Mutations in a nanobody designed against a Prevotella bivia acetyltransferase

The target is an acetyltransferase from Prevotella bivia, or possibly one domain of it. The site comprises its N-terminal strand, a nearby helix and the adjoining loops.

Target sequence: MITLRYTVDEASLLQVKKYICKVSNDFNPPFIEEVKDLDMYLDKICSKAKRFEVWLDNILIGLMFAYLNEELSQIYIPFISVDRDYRKRGIARALLDQLKFFKGYSFIRLEVIKNNEALFFYRKYGFVIEENRNNKYLMKYSI

Starting nanobody (VHH) sequence: DVQLVESGGGLVQPGGSLRLSCAASESTFSKEFMAWYRQGPGEQRELVAVITPDGGTKYADSVKGRFTISRDNAKNMVYLLMSNLRPEDTAVYYCNRFWGDPWGQGTQVTVSS

Structure prediction before any mutation:
């Protein structure tokens, strides 16, 4: 039986970087190509966002960043990924479910590229399209 | 893997109170969501309460206002304070990581006149 451990803000910057490099090609375009300076990006996001980690035997296999904005009553997800070898096991759902335990927030928002298969997952989870933006949708989940 | 030891159960009259304790062996306990579950006779195990690493809480509707989950990260402890107990609260109570699979033996709570 695979035993997964879910943590918040446990992973080091090095562990986060290693994971992102490993899963970068699961994005279209690859995530590393979307950022000009990965180290600077990671320093900024890890200082401002909460990290939600999933581990198997001390190996990071899932990662979500979330900006918790009390003024907007909003949680914004700039990044969520589950290692392709561990998908379809409810891990992405479990990561999203963690956000519902933080009090004082009314909405979870994220962007998804149009025609991305993840759109089906978010709609099934309960996100609705809030805005149509060129090649992306802004999606909203009401807590 | 973390080892979890529940304690504090017992026999109590309706309207009474109990405080359950859960001791964890892992030093990373403070970074995990922790929860209490219960399983009544012939029933499925159900979620009772959840506590986030930062102390946020959520409760099942059946226990809201009567039960309080708390944690002491320095001692690797989670607690469930149960007040105004009812016969339907009779169950084996389990502490676990919110998404954890290995279960302890639990602690029996019996509410009866």
């Amino acid at each position: 039986m695979i035993t997964l451990r879910y943590t918040v803000d446990e992973a080091s910057l090095l562990q986060v970087k290693k994971y992102i490099c490993k899963v970068s090609n699961d994005f279209n375009p690859p995530f590393i190509e979307e950022v000009k300076d990965l180290d600077m990006y990671l320093d900024k996001i890890c200082s401002k966002a909460k990290r939600f980690e999933v581990w198997l035997d001390n190996i990071l296999i899932g990662l979500m960043f979330a900006y918790l904005n009390e003024e907007l009553s909003q949680i914004y997800i700039p990044f969520i990924s589950v290692d392709r070898d561990y998908r379809k096991r409810g891990i992405a759902r479990a990561l999203l479910d963690q956000l519902k335990f933080f009090k004082g927030y009314s909405f979870i928002r994220l962007e998804v590229i149009k025609n991305n298969e993840a759109l089906f997952f978010y709609r099934k989870y309960g996100f609705v399209i809030e805005e149509n933006r060129n090649n992306k949708y802004l999606m909203k989940y009401s807590i | 893997d973390v080892q979890l030891v529940e304690s504090g159960g017992g026999l109590v009259q309706p309207g009474g109170s109990l405080r359950l304790s859960c001791a964890a062996s892992e030093s990373t306990f403070s970074k995990e969501f922790m929860a209490w579950y219960r399983q009544g006779p012939g029933e499925q195990r159900e979620l009772v309460a959840v506590i986030t690493p930062d102390g946020g809480t959520k409760y099942a509707d059946s226990v809201k206002g009567r039960f309080t989950i708390s944690r002491d990260n320095a001692k690797n402890m989670v607690y469930l304070l149960m007040s105004n107990l009812r016969p339907e609260d009779t169950a084996v109570y389990y502490c676990n990581r919110f998404w954890g699979d290995p279960w302890g033996q639990g602690t029996q709570v019996t509410v009866s006149s």

All structures and outcomes described here are computed predictions, not experimental measurements. Residues are numbered sequentially along each chain, without an antibody numbering scheme, and all mutations are in the binder.

The first mutant, K58G, removes a lysine side chain from CDR2 of the starting design, which has no reliable placement on the target. Predicted binding is weaker. The mutant cannot be placed either, so contacts offer no explanation.

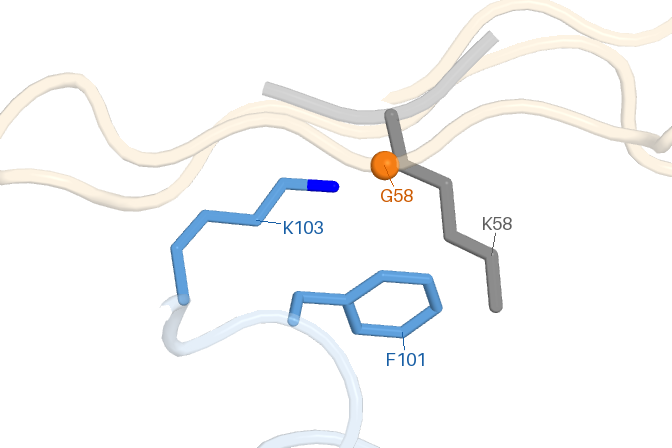
K58G near target F101 and K103, with the old side chain in gray, the new residue in orange and target residues in blue. In every panel, a dashed line is a polar contact in that particular model; the description keeps to bonds found in a majority of the models.

F33I replaces an aromatic CDR1 residue of the starting design, its contacts likewise undefined, with a branched aliphatic one. This weakens predicted binding. No dependable binding mode emerges to show why, and the starting design is retained.

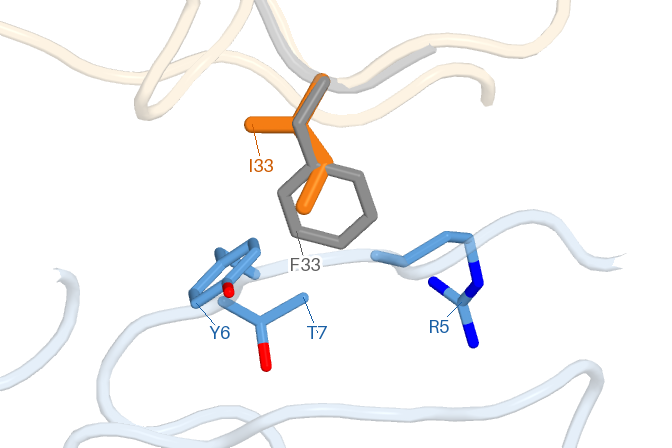
F33I with target R5, Y6 and T7, the old binder superimposed on the new pose.

E32V changes the neighboring CDR1 glutamate, which also has no assignable partner. Predicted binding is stronger, and this becomes the best design so far. The nanobody now takes a defined position, with V32 against target T7. A small nonpolar side chain plausibly suits the threonine's methyl group and avoids the cost of partly burying a charge.

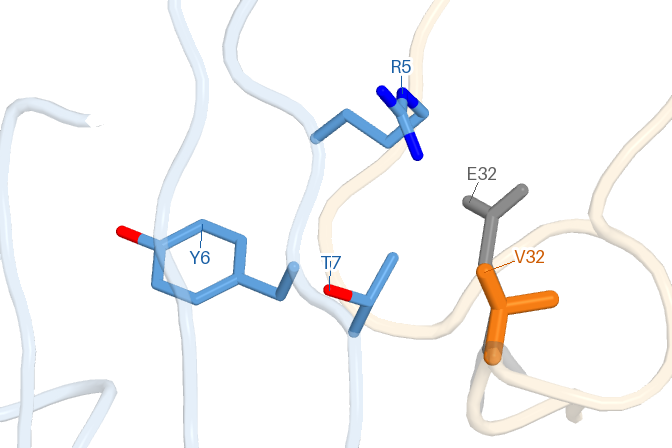
E32V beside target R5, Y6 and T7.

On the E32V background, D101L replaces a CDR3 aspartate that only grazes target M1 and T3. The mutant has far weaker predicted binding and is set aside. It loses the defined pose, which the aspartate's marginal contacts do not explain.

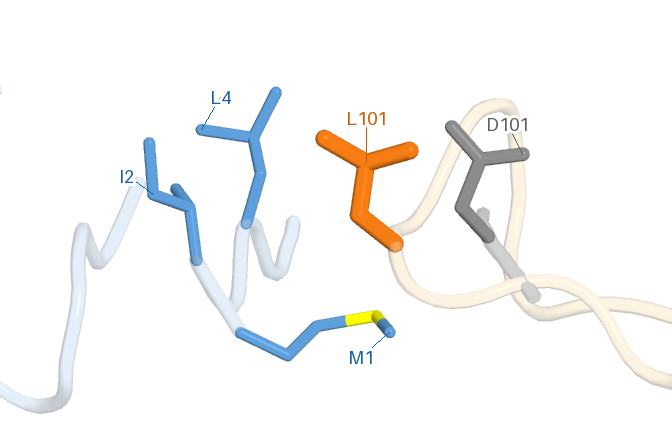
D101L near target M1, I2 and L4.

D54E lengthens a CDR2 aspartate that forms a salt bridge with target K50. Predicted binding becomes much weaker, and the placement is again uncertain. Since the charge is conserved, side-chain length or the local loop geometry may be responsible.

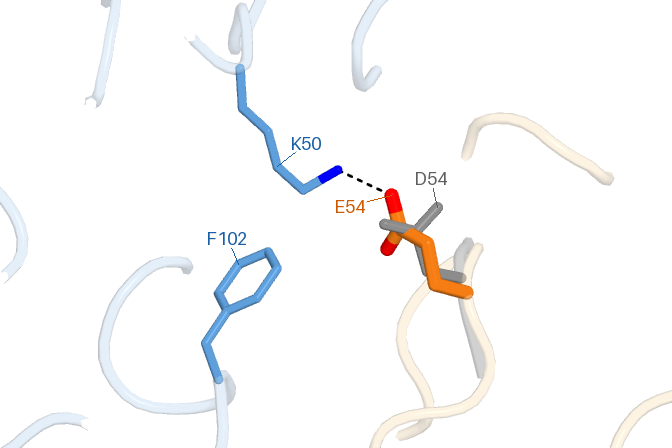
D54E with target K50 and F102.

W99A cuts back a CDR3 tryptophan that lies against target Y6, A94, D97 and Q98. The result is stronger predicted binding, and W99A is carried forward with E32V. The alanine touches only target Y6, but other contacts appear: binder F33 meets target F52, binder F98 meets target Y6, and binder K58 hydrogen-bonds to the backbone of target K100. Removing the bulky indole may let the surrounding residues settle closer.

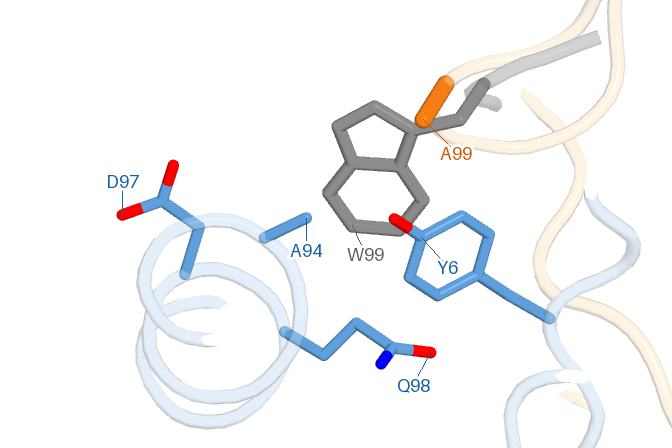
W99A among target Y6, A94, D97 and Q98.

F33Y+V50I+R97G alters all three CDRs. Binder F33 contacts target V8, F52, Q98, F101 and F102, binder V50 rests on target F101, and binder R97 brushes target T3 and R5. Predicted binding is far weaker, and none of the three is kept. The mutant has no reliable pose, and this comparison cannot assign the loss to any one mutation.

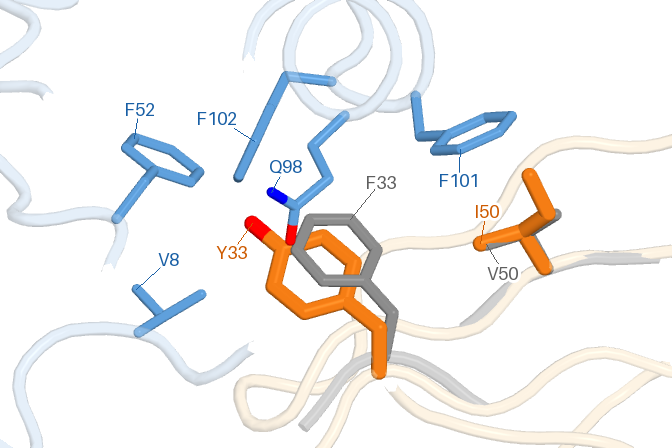
F33Y and V50I with target V8, F52, Q98, F101 and F102, the mutant superimposed on the earlier design's pose.

F33H puts a smaller, more polar ring in place of the same phenylalanine, amid its largely hydrophobic target partners. The change weakens predicted binding. Histidine keeps target V8, Q98, F101 and F102 and adds a hydrogen bond to Q98, but no longer reaches target F52. Binder R97 gains contact with target R5, while binder K58 leaves target F101. The hydrogen bond apparently does not repay the poorer nonpolar packing.

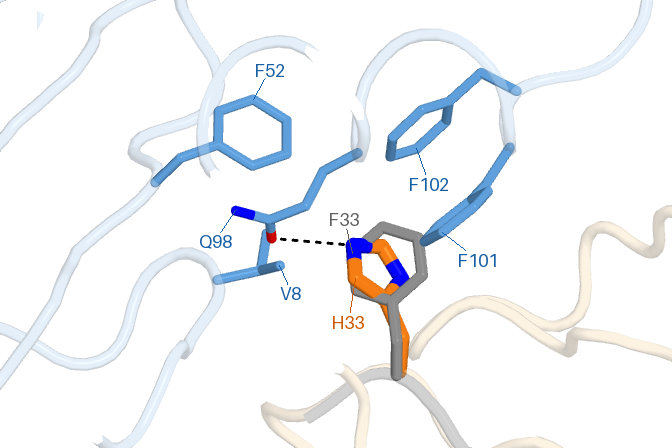
F33H among target V8, F52, Q98, F101 and F102.

V32K introduces a long, positively charged side chain where the valine now lightly touches target Y6 and T7. Predicted binding is much weaker, and the nanobody cannot be placed with confidence. Both glutamate and lysine fare worse than valine here, suggesting that this spot beside the target strand prefers a compact, uncharged residue.

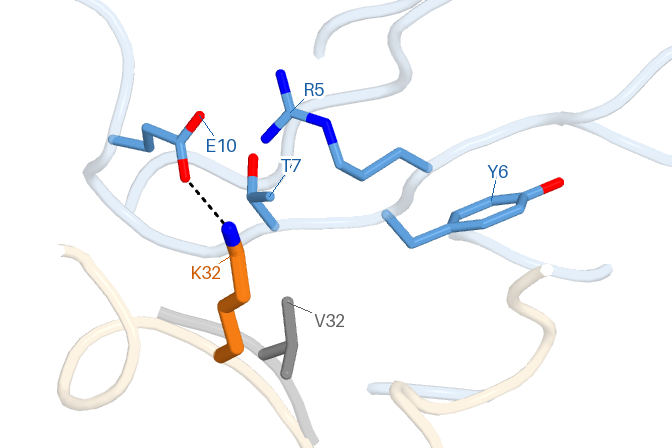
V32K near target R5, Y6, T7 and E10.

F33Y, now made alone, adds a hydroxyl to the ring that contacts target V8, F52, Q98, F101 and F102. Far weaker predicted binding follows, with no defined pose. The hydroxyl may find neither room nor a polar partner in this patch. This mutation could account for the triple mutant's result, although that does not show V50I or R97G to be harmless.

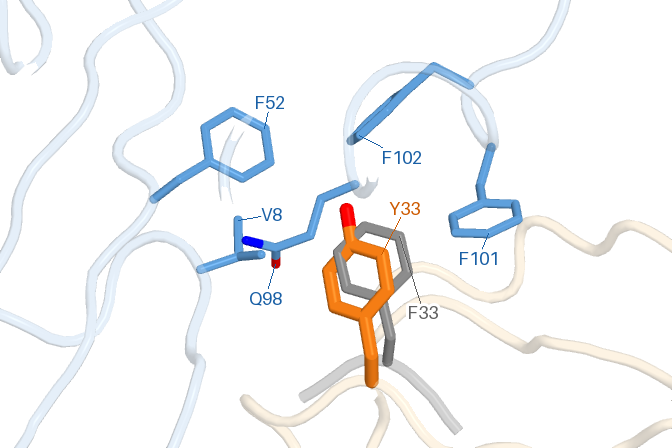
F33Y with target V8, F52, Q98, F101 and F102.

T28L, made on E32V+W99A, replaces a CDR1 threonine that hydrogen-bonds to target R5 and touches target E10. Predicted binding strengthens, and the mutation is kept. Leucine gives up the hydrogen bond and lies against both target residues, probably using the aliphatic parts of their side chains. Binder E26 gains a salt bridge to target R5, which may help offset the like charge of binder R97, now also close to that arginine.

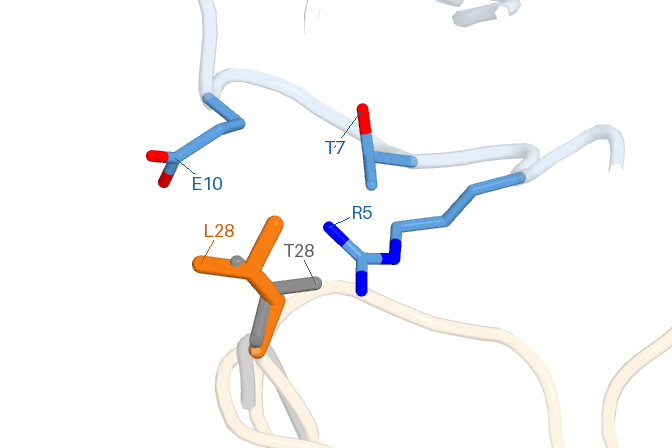
T28L beside target R5, T7 and E10.

T52A shortens a CDR2 threonine that sits against target F101 and F102. Relative to the best design so far, predicted binding is weaker. Alanine makes no consistent contact with the target, and binder F33 loses target F52. The threonine seems to supply useful bulk beside the target's aromatic rings, and it stays.

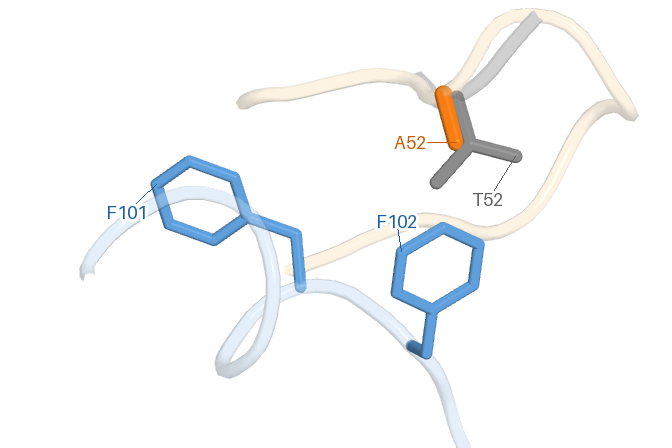
T52A with target F101 and F102.

F98W enlarges a CDR3 ring that contacts target Y6, A94, D97, Q98 and F101. Predicted binding is essentially unchanged, so the mutant is not adopted. Tryptophan hydrogen-bonds to the backbone of target A94 and keeps target D97, Q98 and F101, but no longer lies against Y6. The gain and loss may roughly cancel.

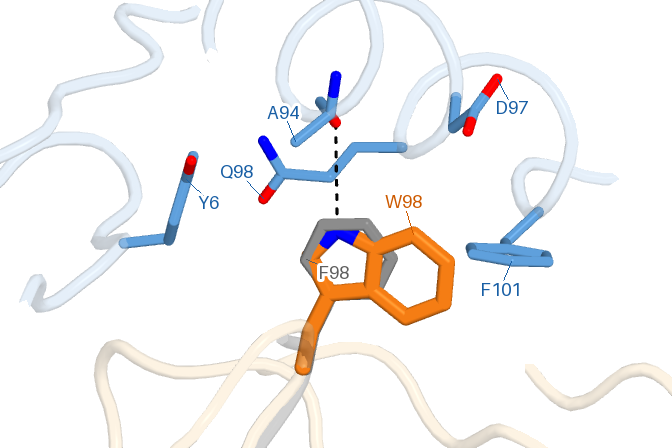
F98W among target Y6, A94, D97, Q98 and F101.

P53L+F98W+D101L combines a CDR2 mutation with two in CDR3. Beforehand, binder P53 touches target V8, binder F98 spans target Y6 and the helix, and binder D101 just reaches target T3. Predicted binding is stronger, and all three are carried forward. L53 stays on target V8, while W98 contacts target Y6, D97, Q98 and F101 and hydrogen-bonds to the A94 backbone. L101 packs against target L4, and their backbones share a hydrogen bond. Binder R97 also bonds to the L4 backbone, and binder V32 settles against target R5 and T7. Binder K31, F33 and L47 lose contact with target E10, F52 and F101, respectively.

Closer pairing with the target strand is a plausible reason for the gain, but no single mutation can be credited. D101L alone greatly weakens predicted binding in an earlier design that still has W99, so its effect appears to depend on the surrounding sequence.

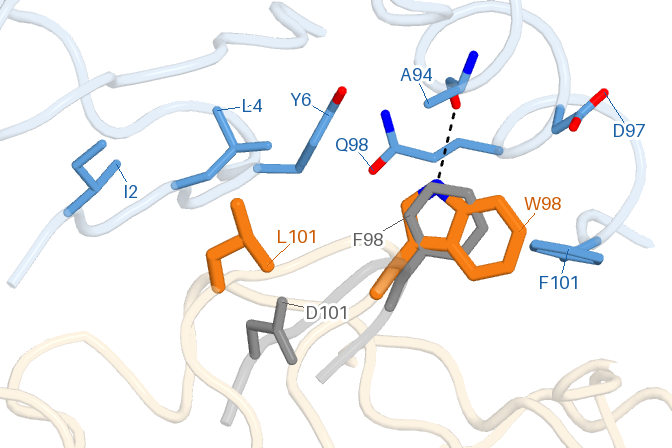
F98W and D101L with target I2, L4, Y6, A94, D97, Q98 and F101.

V50L extends the CDR2 valine that rests on target F101. The mutant shows far weaker predicted binding and has no dependable placement. Space against this ring may be too tight for leucine. Isoleucine, tried only alongside other mutations, gives no independent evidence.

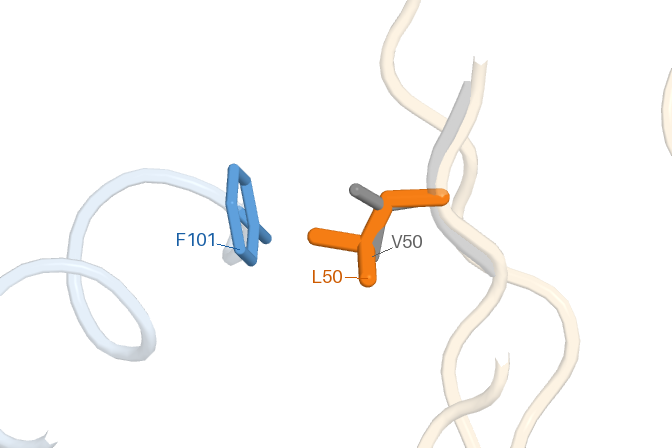
V50L beside target F101, the mutant superimposed on the earlier design's pose.

L101K places a charge at the CDR3 position that packs against target L4 and pairs with its backbone. Predicted binding weakens sharply. Lysine loses both interactions and touches target M1 instead. Binder P102 parts from target M1 and T3, and binder V32 from target R5. In this background, leucine's nonpolar packing probably helps hold the loop along the strand.

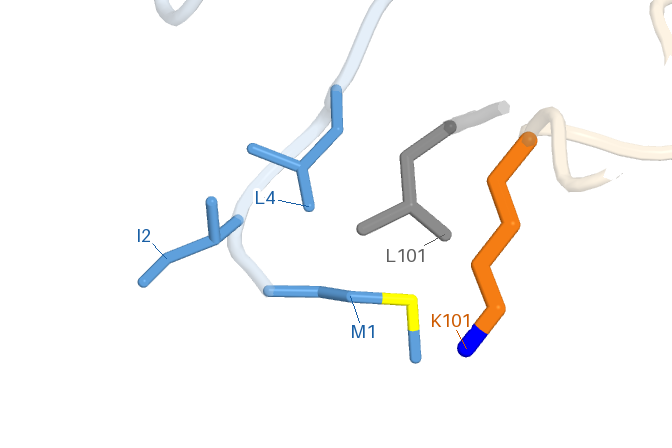
L101K near target M1, I2 and L4.

G100A adds a methyl group to a CDR3 glycine in slight contact with target L4. Predicted binding is far weaker. Alanine likewise only skims L4, but contacts shift elsewhere: binder E26 and L28 leave target R5, breaking the E26 salt bridge, while binder R97 meets R5 and binder K31 meets target E10. The local contact does not explain the result; glycine may permit a loop conformation that positions the rest of the interface.

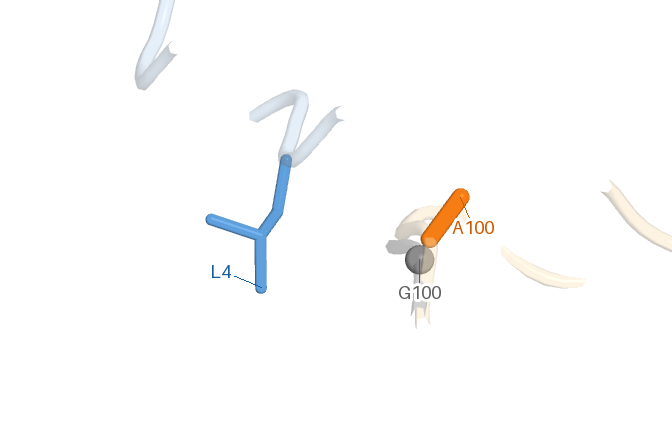
G100A beside target L4.

The best design overall is T28L+E32V+P53L+F98W+W99A+D101L. Its predicted binding is far stronger than that of the starting design, and its interface is modelled with confidence.

Final nanobody sequence: DVQLVESGGGLVQPGGSLRLSCAASESLFSKVFMAWYRQGPGEQRELVAVITLDGGTKYADSVKGRFTISRDNAKNMVYLLMSNLRPEDTAVYYCNRWAGLPWGQGTQVTVSS

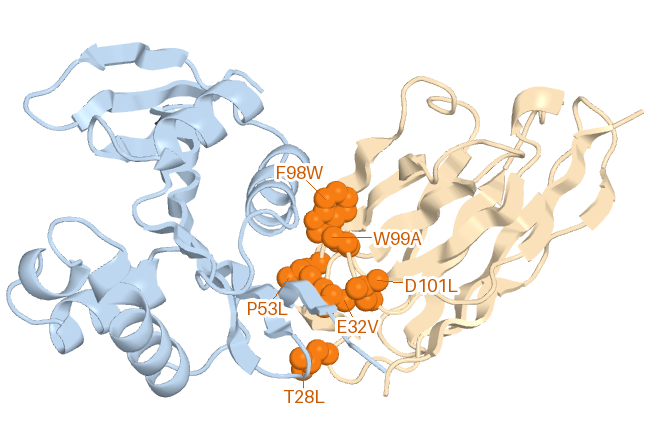
The final complex, with the target in pale blue, the binder in pale orange and side chains that differ from the start as orange spheres.

Against this target, the predictions favor a binder that covers the aromatic patch around target F101 and F102 while following the N-terminal strand. The patch is best served by phenylalanine at binder position 33, valine at 50 and threonine at 52, with phenylalanine or tryptophan at 98 against the helix. Along the strand, the favored binder residues are nonpolar: leucine at 28, valine at 32 and, in the final background, leucine at 101. Binder K31, R97 and L101 add hydrogen bonds to the target backbone, and binder E26 pairs with target R5. CDR3 does best with small residues at 99 and 100, alanine and glycine respectively.

The predictions disfavor a charge at binder position 32, lysine at 101, a polar ring at 33, extra bulk at 50, 99 or 100, and truncation at 52. Even conservative changes such as F33Y, V50L and D54E greatly weaken predicted binding, so chemical similarity alone is a poor guide at this site.